Client: A phenylalanine on a target loop sits among the binder's side chains at this site. The target is tRNA_anti-like, from a Flavobacteriales bacterium, and the binder is a 93-residue minibinder.

Target sequence: MKRIIFILVLAGGLLGGWYAWSEYNRRPEGASDAAVAHALSATELIAAFEADEQGALNRFSDGVLQVNGELIEVEDQGEKVNLHLTGEGPMSRVTCEFDAASAPTVEPGEQLTIKGFCAGFTGFDVILQRCALAE

Starting binder: SIEELLEKFKDPDGGSKDPKKNKKEFKSGAKKVLKELKKTLKSKKLSKKEKLELVLKLIQVLRYMYFRYRHDPEIMKMFRKLVRKVKKLIKQN

Folding the sequences together gives this model.
Amino acid sequence: MKRIIFILVLAGGLLGGWYAWSEYNRRPEGASDAAVAHALSATELIAAFEADEQGALNRFSDGVLQVNGELIEVEDQGEKVNLHLTGEGPMSRVTCEFDAASAPTVEPGEQLTIKGFCAGFTGFDVILQRCALAE
Amino acid sequence: SIEELLEKFKDPDGGSKDPKKNKKEFKSGAKKVLKELKKTLKSKKLSKKEKLELVLKLIQVLRYMYFRYRHDPEIMKMFRKLVRKVKKLIKQN
Repeated sequence: MKRIIFILVLAGGLLGGWYAWSEYNRRPEGASDAAVAHALSATELIAAFEADEQGALNRFSDGVLQVNGELIEVEDQGEKVNLHLTGEGPMSRVTCEFDAASAPTVEPGEQLTIKGFCAGFTGFDVILQRCALAE
Repeated sequence: SIEELLEKFKDPDGGSKDPKKNKKEFKSGAKKVLKELKKTLKSKKLSKKEKLELVLKLIQVLRYMYFRYRHDPEIMKMFRKLVRKVKKLIKQN
């Protein structure tokens, strides 16, 4: 009885410690290999942020987002390339930041599905970083 | 002018290493954005389409300002207030 309780406490402590250390030391990788935590349209993602910015940040910061939408602009910023997915109106979009070395060759008007990590909200745009095209 | 604002903030690496200079630059830009927005929305000479085009350019200035200052939490607090004011003005018109 007491030995089993000791083992469970020790195992819990080791797993908790390993988990915390792993999260602390996790290197940022591209989103291409990560499991998708949330999948939604660009319009739905923007709407969630407009309704409750802090709630959306809490909800979407726990993993990779898979976002589908129409590409309206490709913006070259040197080391980064931003792919902008349209929202429902002309004022808001989802900005998907790619490393230039891994940026896809795509054209405005294409329907894309992009994986990335939520990085913030400008008030008009939802920002994703470390993005990759989904298949 | 709106074009001057676009050029000023276009480069995300164009800020200063001095936080005080960045804060002053942001505040000056924010005042000009609000001034140009109010001028655009109140104009009797501009068509509805022309007003929308200028508002979209001002939103683009806000996007540039976000990326230029996103590393500075104090500026980002002021930026959120600026965005709220901009949204309020657009909604009222």

How do they meet?

Consultant: That residue is the target's Phe124. The binder's third and fourth helices cover its loop and the one bearing Pro90 and Met91, and form salt bridges to target Glu53, Glu97 and Asp125. Every structure and binding outcome here comes from computation rather than experiment.

Client: What do K21V, K31R and K35R do together?

Consultant: Predicted binding is essentially unchanged. All three sit on the binder's second helix and make no lasting contact with the target before or after. The starting design remains the current lead.

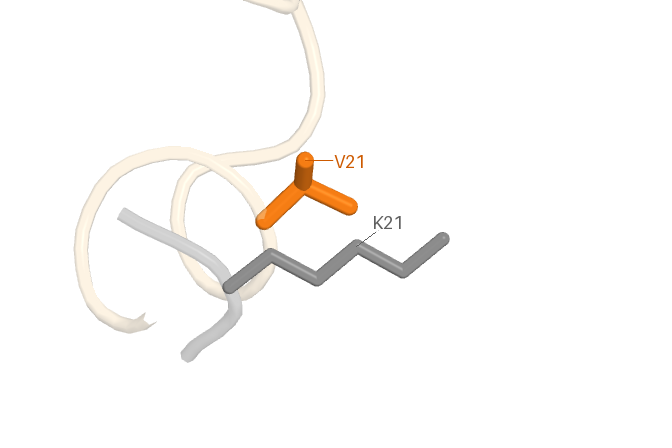
K21V, with the old side chain gray and the new one orange; target residues, blue in close-ups, are too distant to appear here. Here and below, any dashes link polar atoms that lie close in one sampled model; the text follows the consensus of the predictions, so the two can differ.

Client: What about R80E, on the fourth helix?

Consultant: It is predicted to impair binding severely. Binder Arg80 forms a salt bridge with target Glu53, whereas the glutamate variant cannot be placed reliably on the target. Reversing the charge probably turns attraction into repulsion.

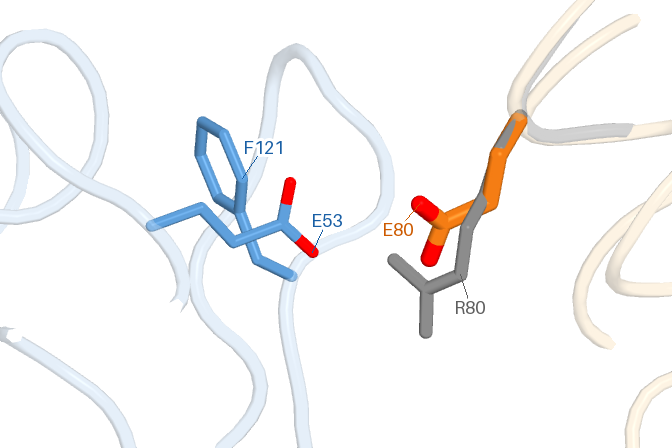
R80E laid onto the earlier design's pose, beside target Glu53 and Phe121.

Client: And R80M, at the same position?

Consultant: This variant is less likely to bind, by the model. Methionine only grazes target Glu53, Phe121 and Thr122. It is long but cannot form the salt bridge, which suggests that reach alone does not replace arginine's charge.

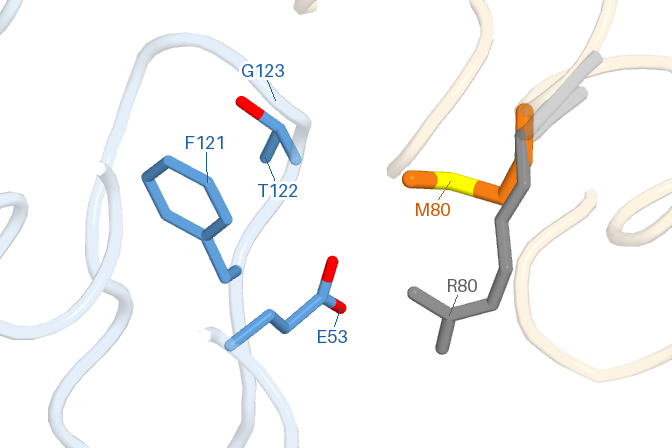
R80M with target Glu53, Phe121, Thr122 and Gly123.

Client: How does a variant with D13G, L62V and R68K fare?

Consultant: It is computed to be unfavorable. Binder positions 13 and 68 stay off the target. On the third helix, Val62 rests against target Phe124 as leucine does, but binder Tyr66 loses target Ile127. The shorter side chain may alter the fit, though its effect is not isolated.

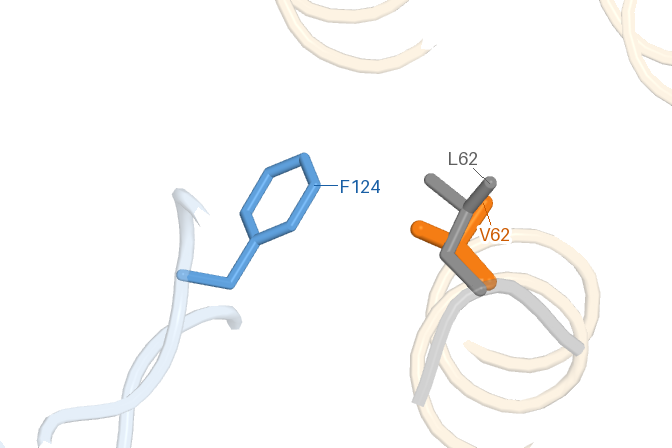
L62V beside target Phe124.

Client: Suppose the third helix takes L52M, L56M and L62Y.

Consultant: Binding becomes far less likely, by the model. Binder Met56 keeps leucine's contacts with target Pro90 and Met91, and position 52 stays peripheral. Binder Tyr62, however, only brushes target Phe124, where leucine sits snugly. The bulky ring may fit poorly, but the methionines could also contribute.

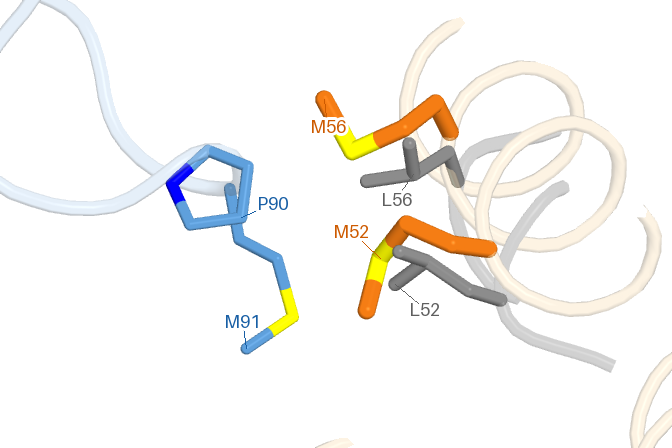
L56M and L52M near target Pro90 and Met91.

Client: What happens with L52F alone?

Consultant: The substitution is computed to be neutral. Binder Leu52 skims target Pro90 and Met91, and phenylalanine lies more fully against both. Added contact at this edge brings no predicted gain, so it is not kept.

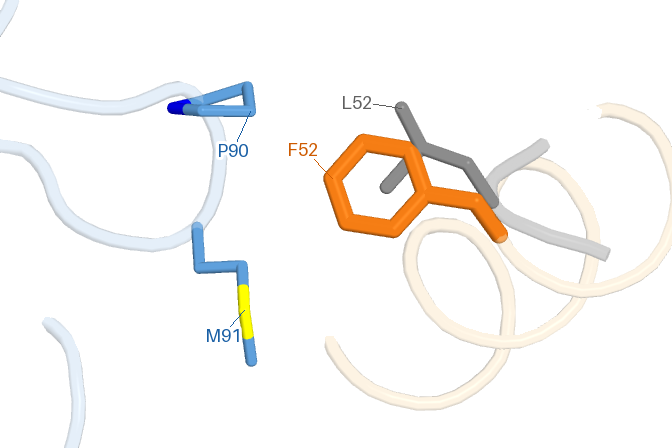
L52F with target Pro90 and Met91.

Client: And the combination of G15P, V55I, Q60E and Y64F?

Consultant: It is about as likely to bind as the current lead, by the model. Binder loop position 15 stays clear of the target, while positions 55 and 64 keep glancing contacts with target Met91 and Glu75, respectively. Binder position 60 trades a light touch on target Arg93 for a negative charge near target Glu73, with no evident net cost.

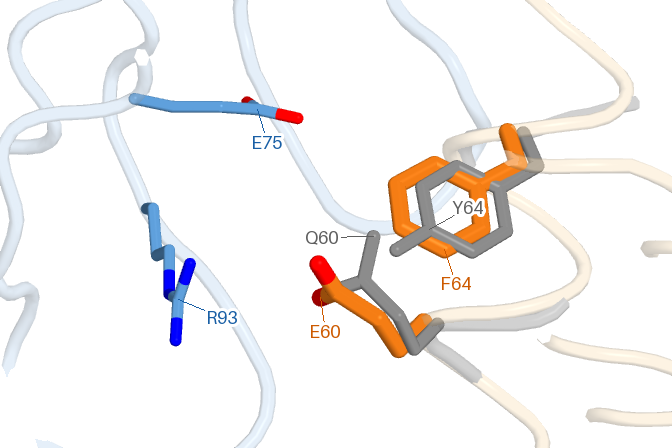
Q60E and Y64F with target Glu75 and Arg93.

Client: What do R80Q, V86S and K87E do on the fourth helix?

Consultant: Together they are computed to be strongly unfavorable. The bridge to target Glu53 disappears, and binder Ser86 loses valine's contact with target Phe124. Binder Glu87 still meets that ring but lacks lysine's hydrogen bond to the backbone of target Gly123. New contacts, from binder Val83 to target Thr122 and binder Ile90 to target Phe124, apparently cannot compensate.

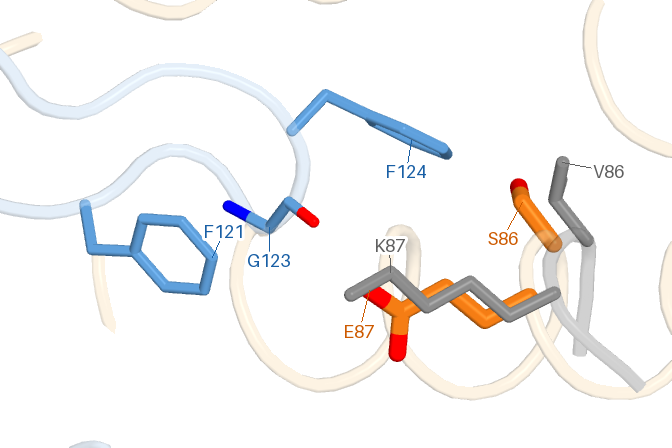
K87E and V86S with target Phe121, Gly123 and Phe124.

Client: How about D13N, K32G, K35R and Q60N?

Consultant: This set is predicted to improve binding, and all four substitutions pass into the current lead. Binder positions 13, 32 and 35 remain off the target, and Asn60 gives up glutamine's faint contact with target Arg93. Binder Arg63 also loses its hydrogen bond to the backbone of target Met91 and its packing against target Asp125. The contacts do not explain the gain.

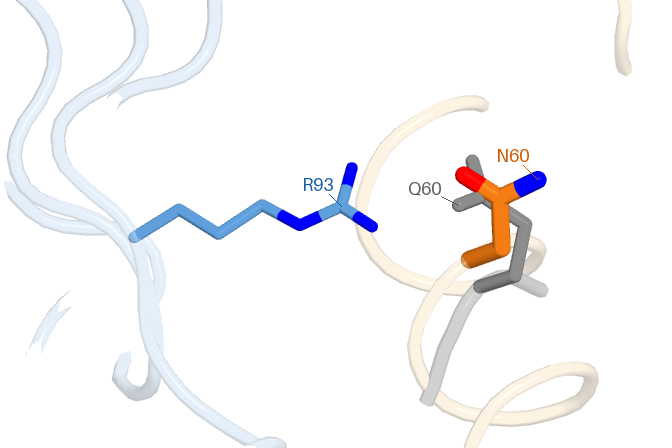
Q60N near target Arg93.

Client: What does V83T do, on the fourth helix?

Consultant: It makes binding more likely, by the model, and joins the current lead. Binder Val83 rests on target Gly123, whereas threonine lies against target Thr122 and hydrogen-bonds to its backbone. Binder Ile90 also gains contact with target Phe124. Threonine has nearly valine's shape, so the likely advantage is a hydroxyl that finds a partner on the target loop.

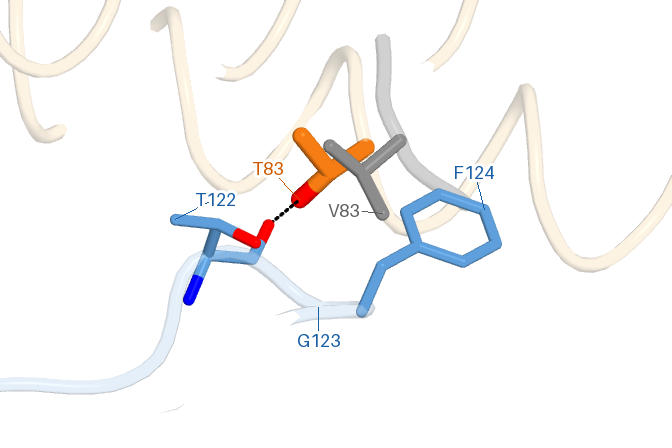
V83T with target Thr122, Gly123 and Phe124.

Client: And Y64V, on the third helix?

Consultant: That is predicted to impair binding. Tyrosine and valine both merely brush target Glu75, so the contacts offer little explanation. One possibility is that valine, which branches close to the backbone, suits the helix less well.

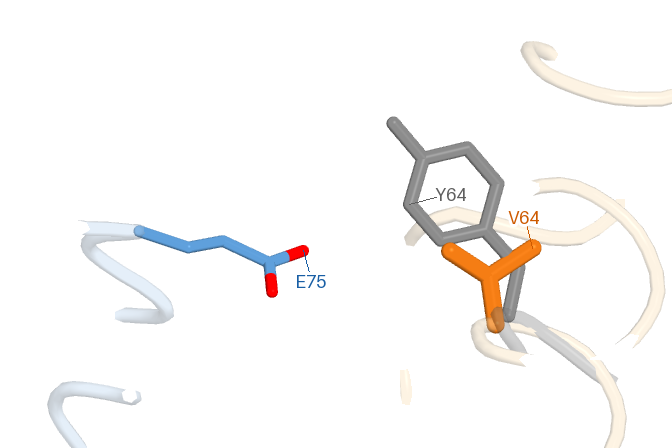
Y64V near target Glu75.

Client: What comes of T40V, Y64R and T83V together?

Consultant: The computed effect is unfavorable. Binder position 40 stays off the interface, and Arg64 loses the light touch on target Glu75. Binder Val83 meets target Gly123 and Phe124 but cannot hydrogen-bond to Thr122, and binder Ile90 leaves the target ring. Losing the hydroxyl plausibly contributes, given the result for V83T alone.

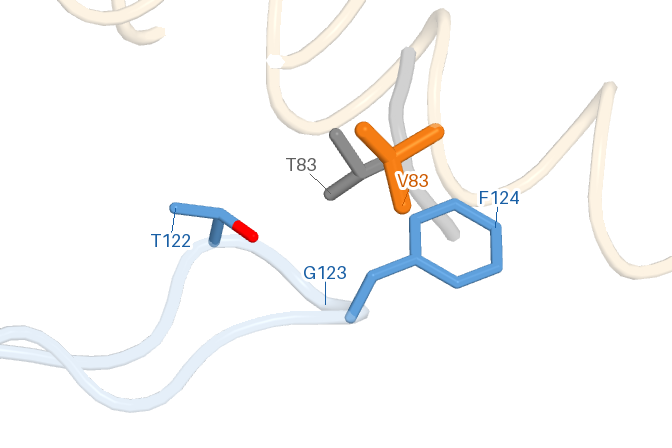
T83V beside target Thr122, Gly123 and Phe124.

Client: And if T83V comes with E7K and Y64F?

Consultant: The variant is less likely to bind, by the model. Binder position 7, on the first helix, has no stable contact, and Phe64 skims target Glu75 as tyrosine does. Binder Val83 loses the hydrogen bond and only grazes the target loop from Thr122 to Phe124, again making it the likeliest cause.

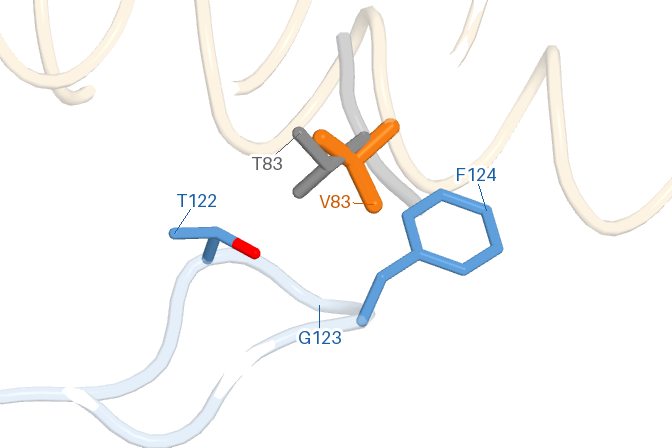
T83V and the target loop residues Thr122, Gly123 and Phe124.

Client: What is the prediction for G15A, K31R and L56V?

Consultant: They are computed to be favorable, and the current lead takes all three. Binder positions 15 and 31 stay off the target, while Val56 keeps target Pro90 but releases Met91. Binder Arg63 regains its hydrogen bond to the backbone of target Met91 and its packing against target Asp125. Binder Phe67 shifts from target Thr95 and Ile127 to Gln77. A smaller residue at 56 may let the third helix settle differently, but no variant tests it alone.

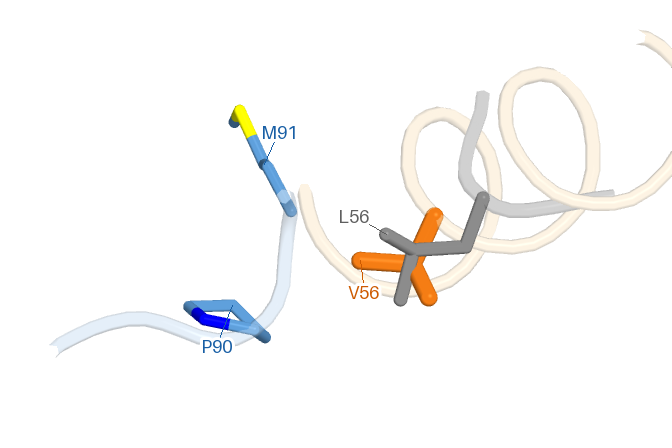
L56V with target Pro90 and Met91.

Client: How does L62I compare?

Consultant: It is predicted to leave binding about the same, and is not carried forward. Isoleucine touches target Phe124 more lightly than leucine does. Keeping the same size and nonpolar character may be enough here.

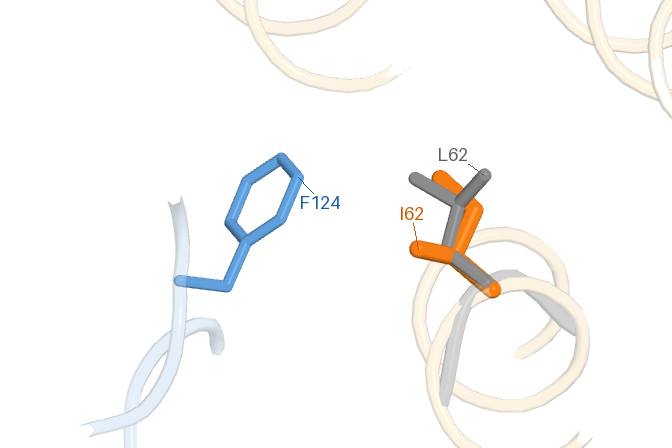
L62I beside target Phe124.

Client: What about N60Q, F79S and T83V?

Consultant: The trio is predicted to impair binding. Binder position 60 brushes target Arg93 either way. On the fourth helix, Ser79 loses phenylalanine's contact with target Thr122, and binder Val83 loses the hydrogen bond to that same residue. Binder Arg63 also stops packing against target Asp125. A looser hold on Thr122 is a reasonable explanation.

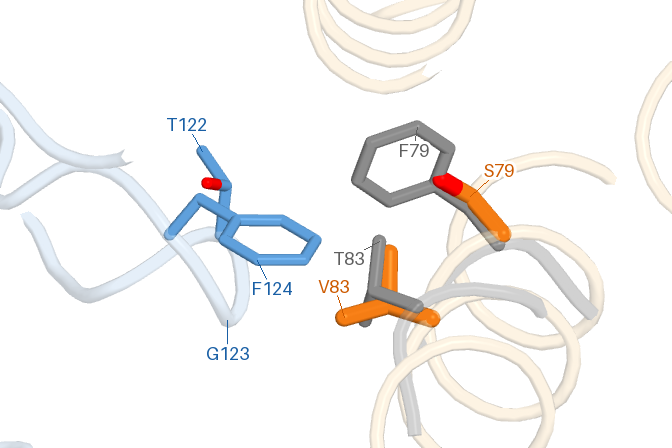
T83V and F79S with target Thr122, Gly123 and Phe124.

Client: Suppose the binder carries I59R, Y66K, R70P and I90M.

Consultant: It is far less likely to bind, by the model. No dependable arrangement of the complex emerges, so only the old contacts can guide us. Binder Ile59 and Ile90 both lie against target Met91 and Phe124, binder Tyr66 covers target Thr122 and Ile127, and binder Arg70 pairs with target Glu97. Putting charges into packed positions while removing a salt bridge could be disruptive, but no substitution can be singled out.

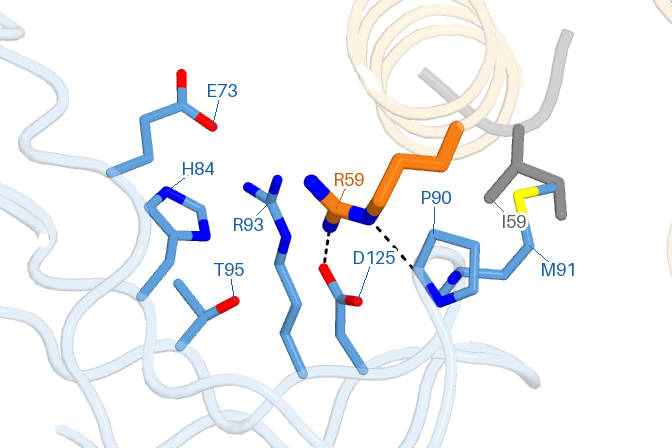
I59R with nearby target residues including Pro90, Met91, Arg93 and Asp125.

Client: What does R80Q do on its own?

Consultant: It is computed to be unfavorable. Glutamine replaces the salt bridge to target Glu53 with a hydrogen bond to the backbone of target Phe121, and binder Thr83 loses its packing against target Thr122 and Phe124. Alongside the glutamate and methionine variants, this suggests that positive charge matters at binder position 80.

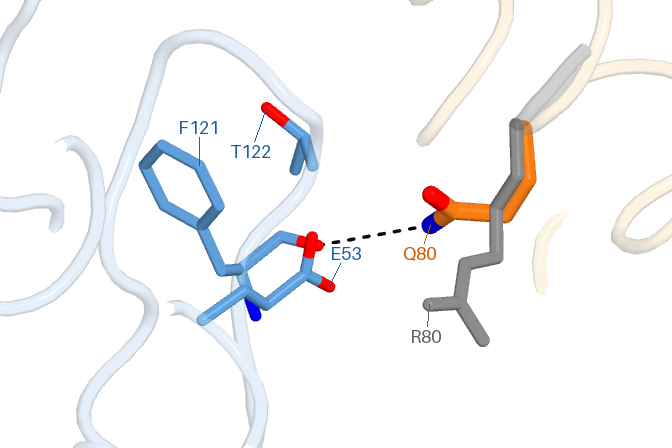
R80Q with target Glu53, Phe121 and Thr122.

Client: And L52N, I59M and R70K?

Consultant: They are predicted to impair binding greatly. Binder Met59 retains contact with target Met91 and Phe124, and Lys70, in a binder loop, keeps the bridge to target Glu97. However, binder positions 52 and 56 both lose target Pro90, and binder Thr83 stops packing against target Thr122. Binder Arg63 shifts its packing from target Asp125 to Phe124, and binder Phe67 gains target Thr95. Polar asparagine may loosen the nonpolar edge at Pro90, although the three effects cannot be separated.

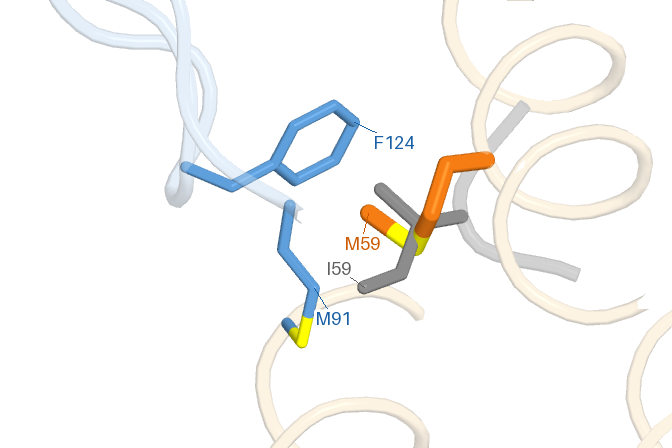
I59M with target Met91 and Phe124.

Client: Which design comes out best overall?

Consultant: The current lead, carrying D13N, G15A, K31R, K32G, K35R, L56V, Q60N and V83T. By the model, it is far more likely to bind than the starting design, and its interface is predicted with confidence.

Final binder: SIEELLEKFKDPNGASKDPKKNKKEFKSGARGVLRELKKTLKSKKLSKKEKLELVVKLINVLRYMYFRYRHDPEIMKMFRKLTRKVKKLIKQN

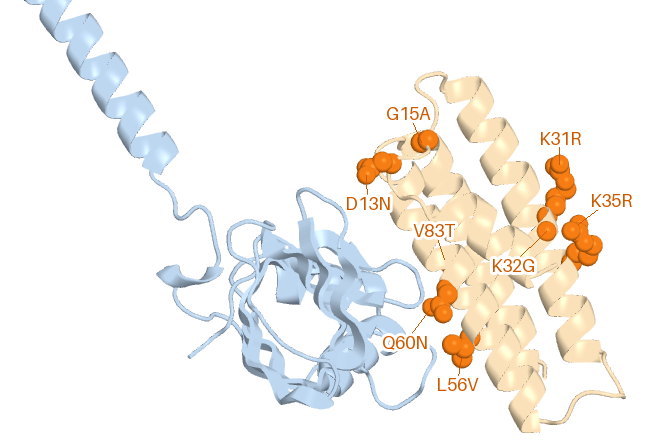
The whole final complex, with the target pale blue, the binder pale orange and side chains that differ from the start as orange spheres.

Client: So what does this target want from a binder?

Consultant: The predictions favor nonpolar side chains around target Phe124 and Met91, supplied by binder Ile59, Leu62, Val86 and Ile90, with binder Leu52 and Val56 covering target Pro90. Isoleucine is tolerated at 62 and phenylalanine at 52. Aromatic residues extend the surface: binder Tyr66 and Phe79 lie on target Thr122, and binder Phe67 on target Gln77 and Asn82.

Around that core, they favor well-placed polar partners. Single substitutions give the clearest support to binder Arg80, opposite target Glu53, and binder Thr83, bonded to the backbone of target Thr122. Binder Arg63, Arg70 and Lys87 engage target Asp125, Glu97 and the Gly123 backbone, respectively, though none is tested alone.

The predictions argue against removing the positive charge at binder position 80, or placing valine at 64 or 83. More tentatively, since the evidence comes from combined substitutions, they disfavor tyrosine or valine at 62 and polar or charged replacements at 52, 59, 66, 79 and 86.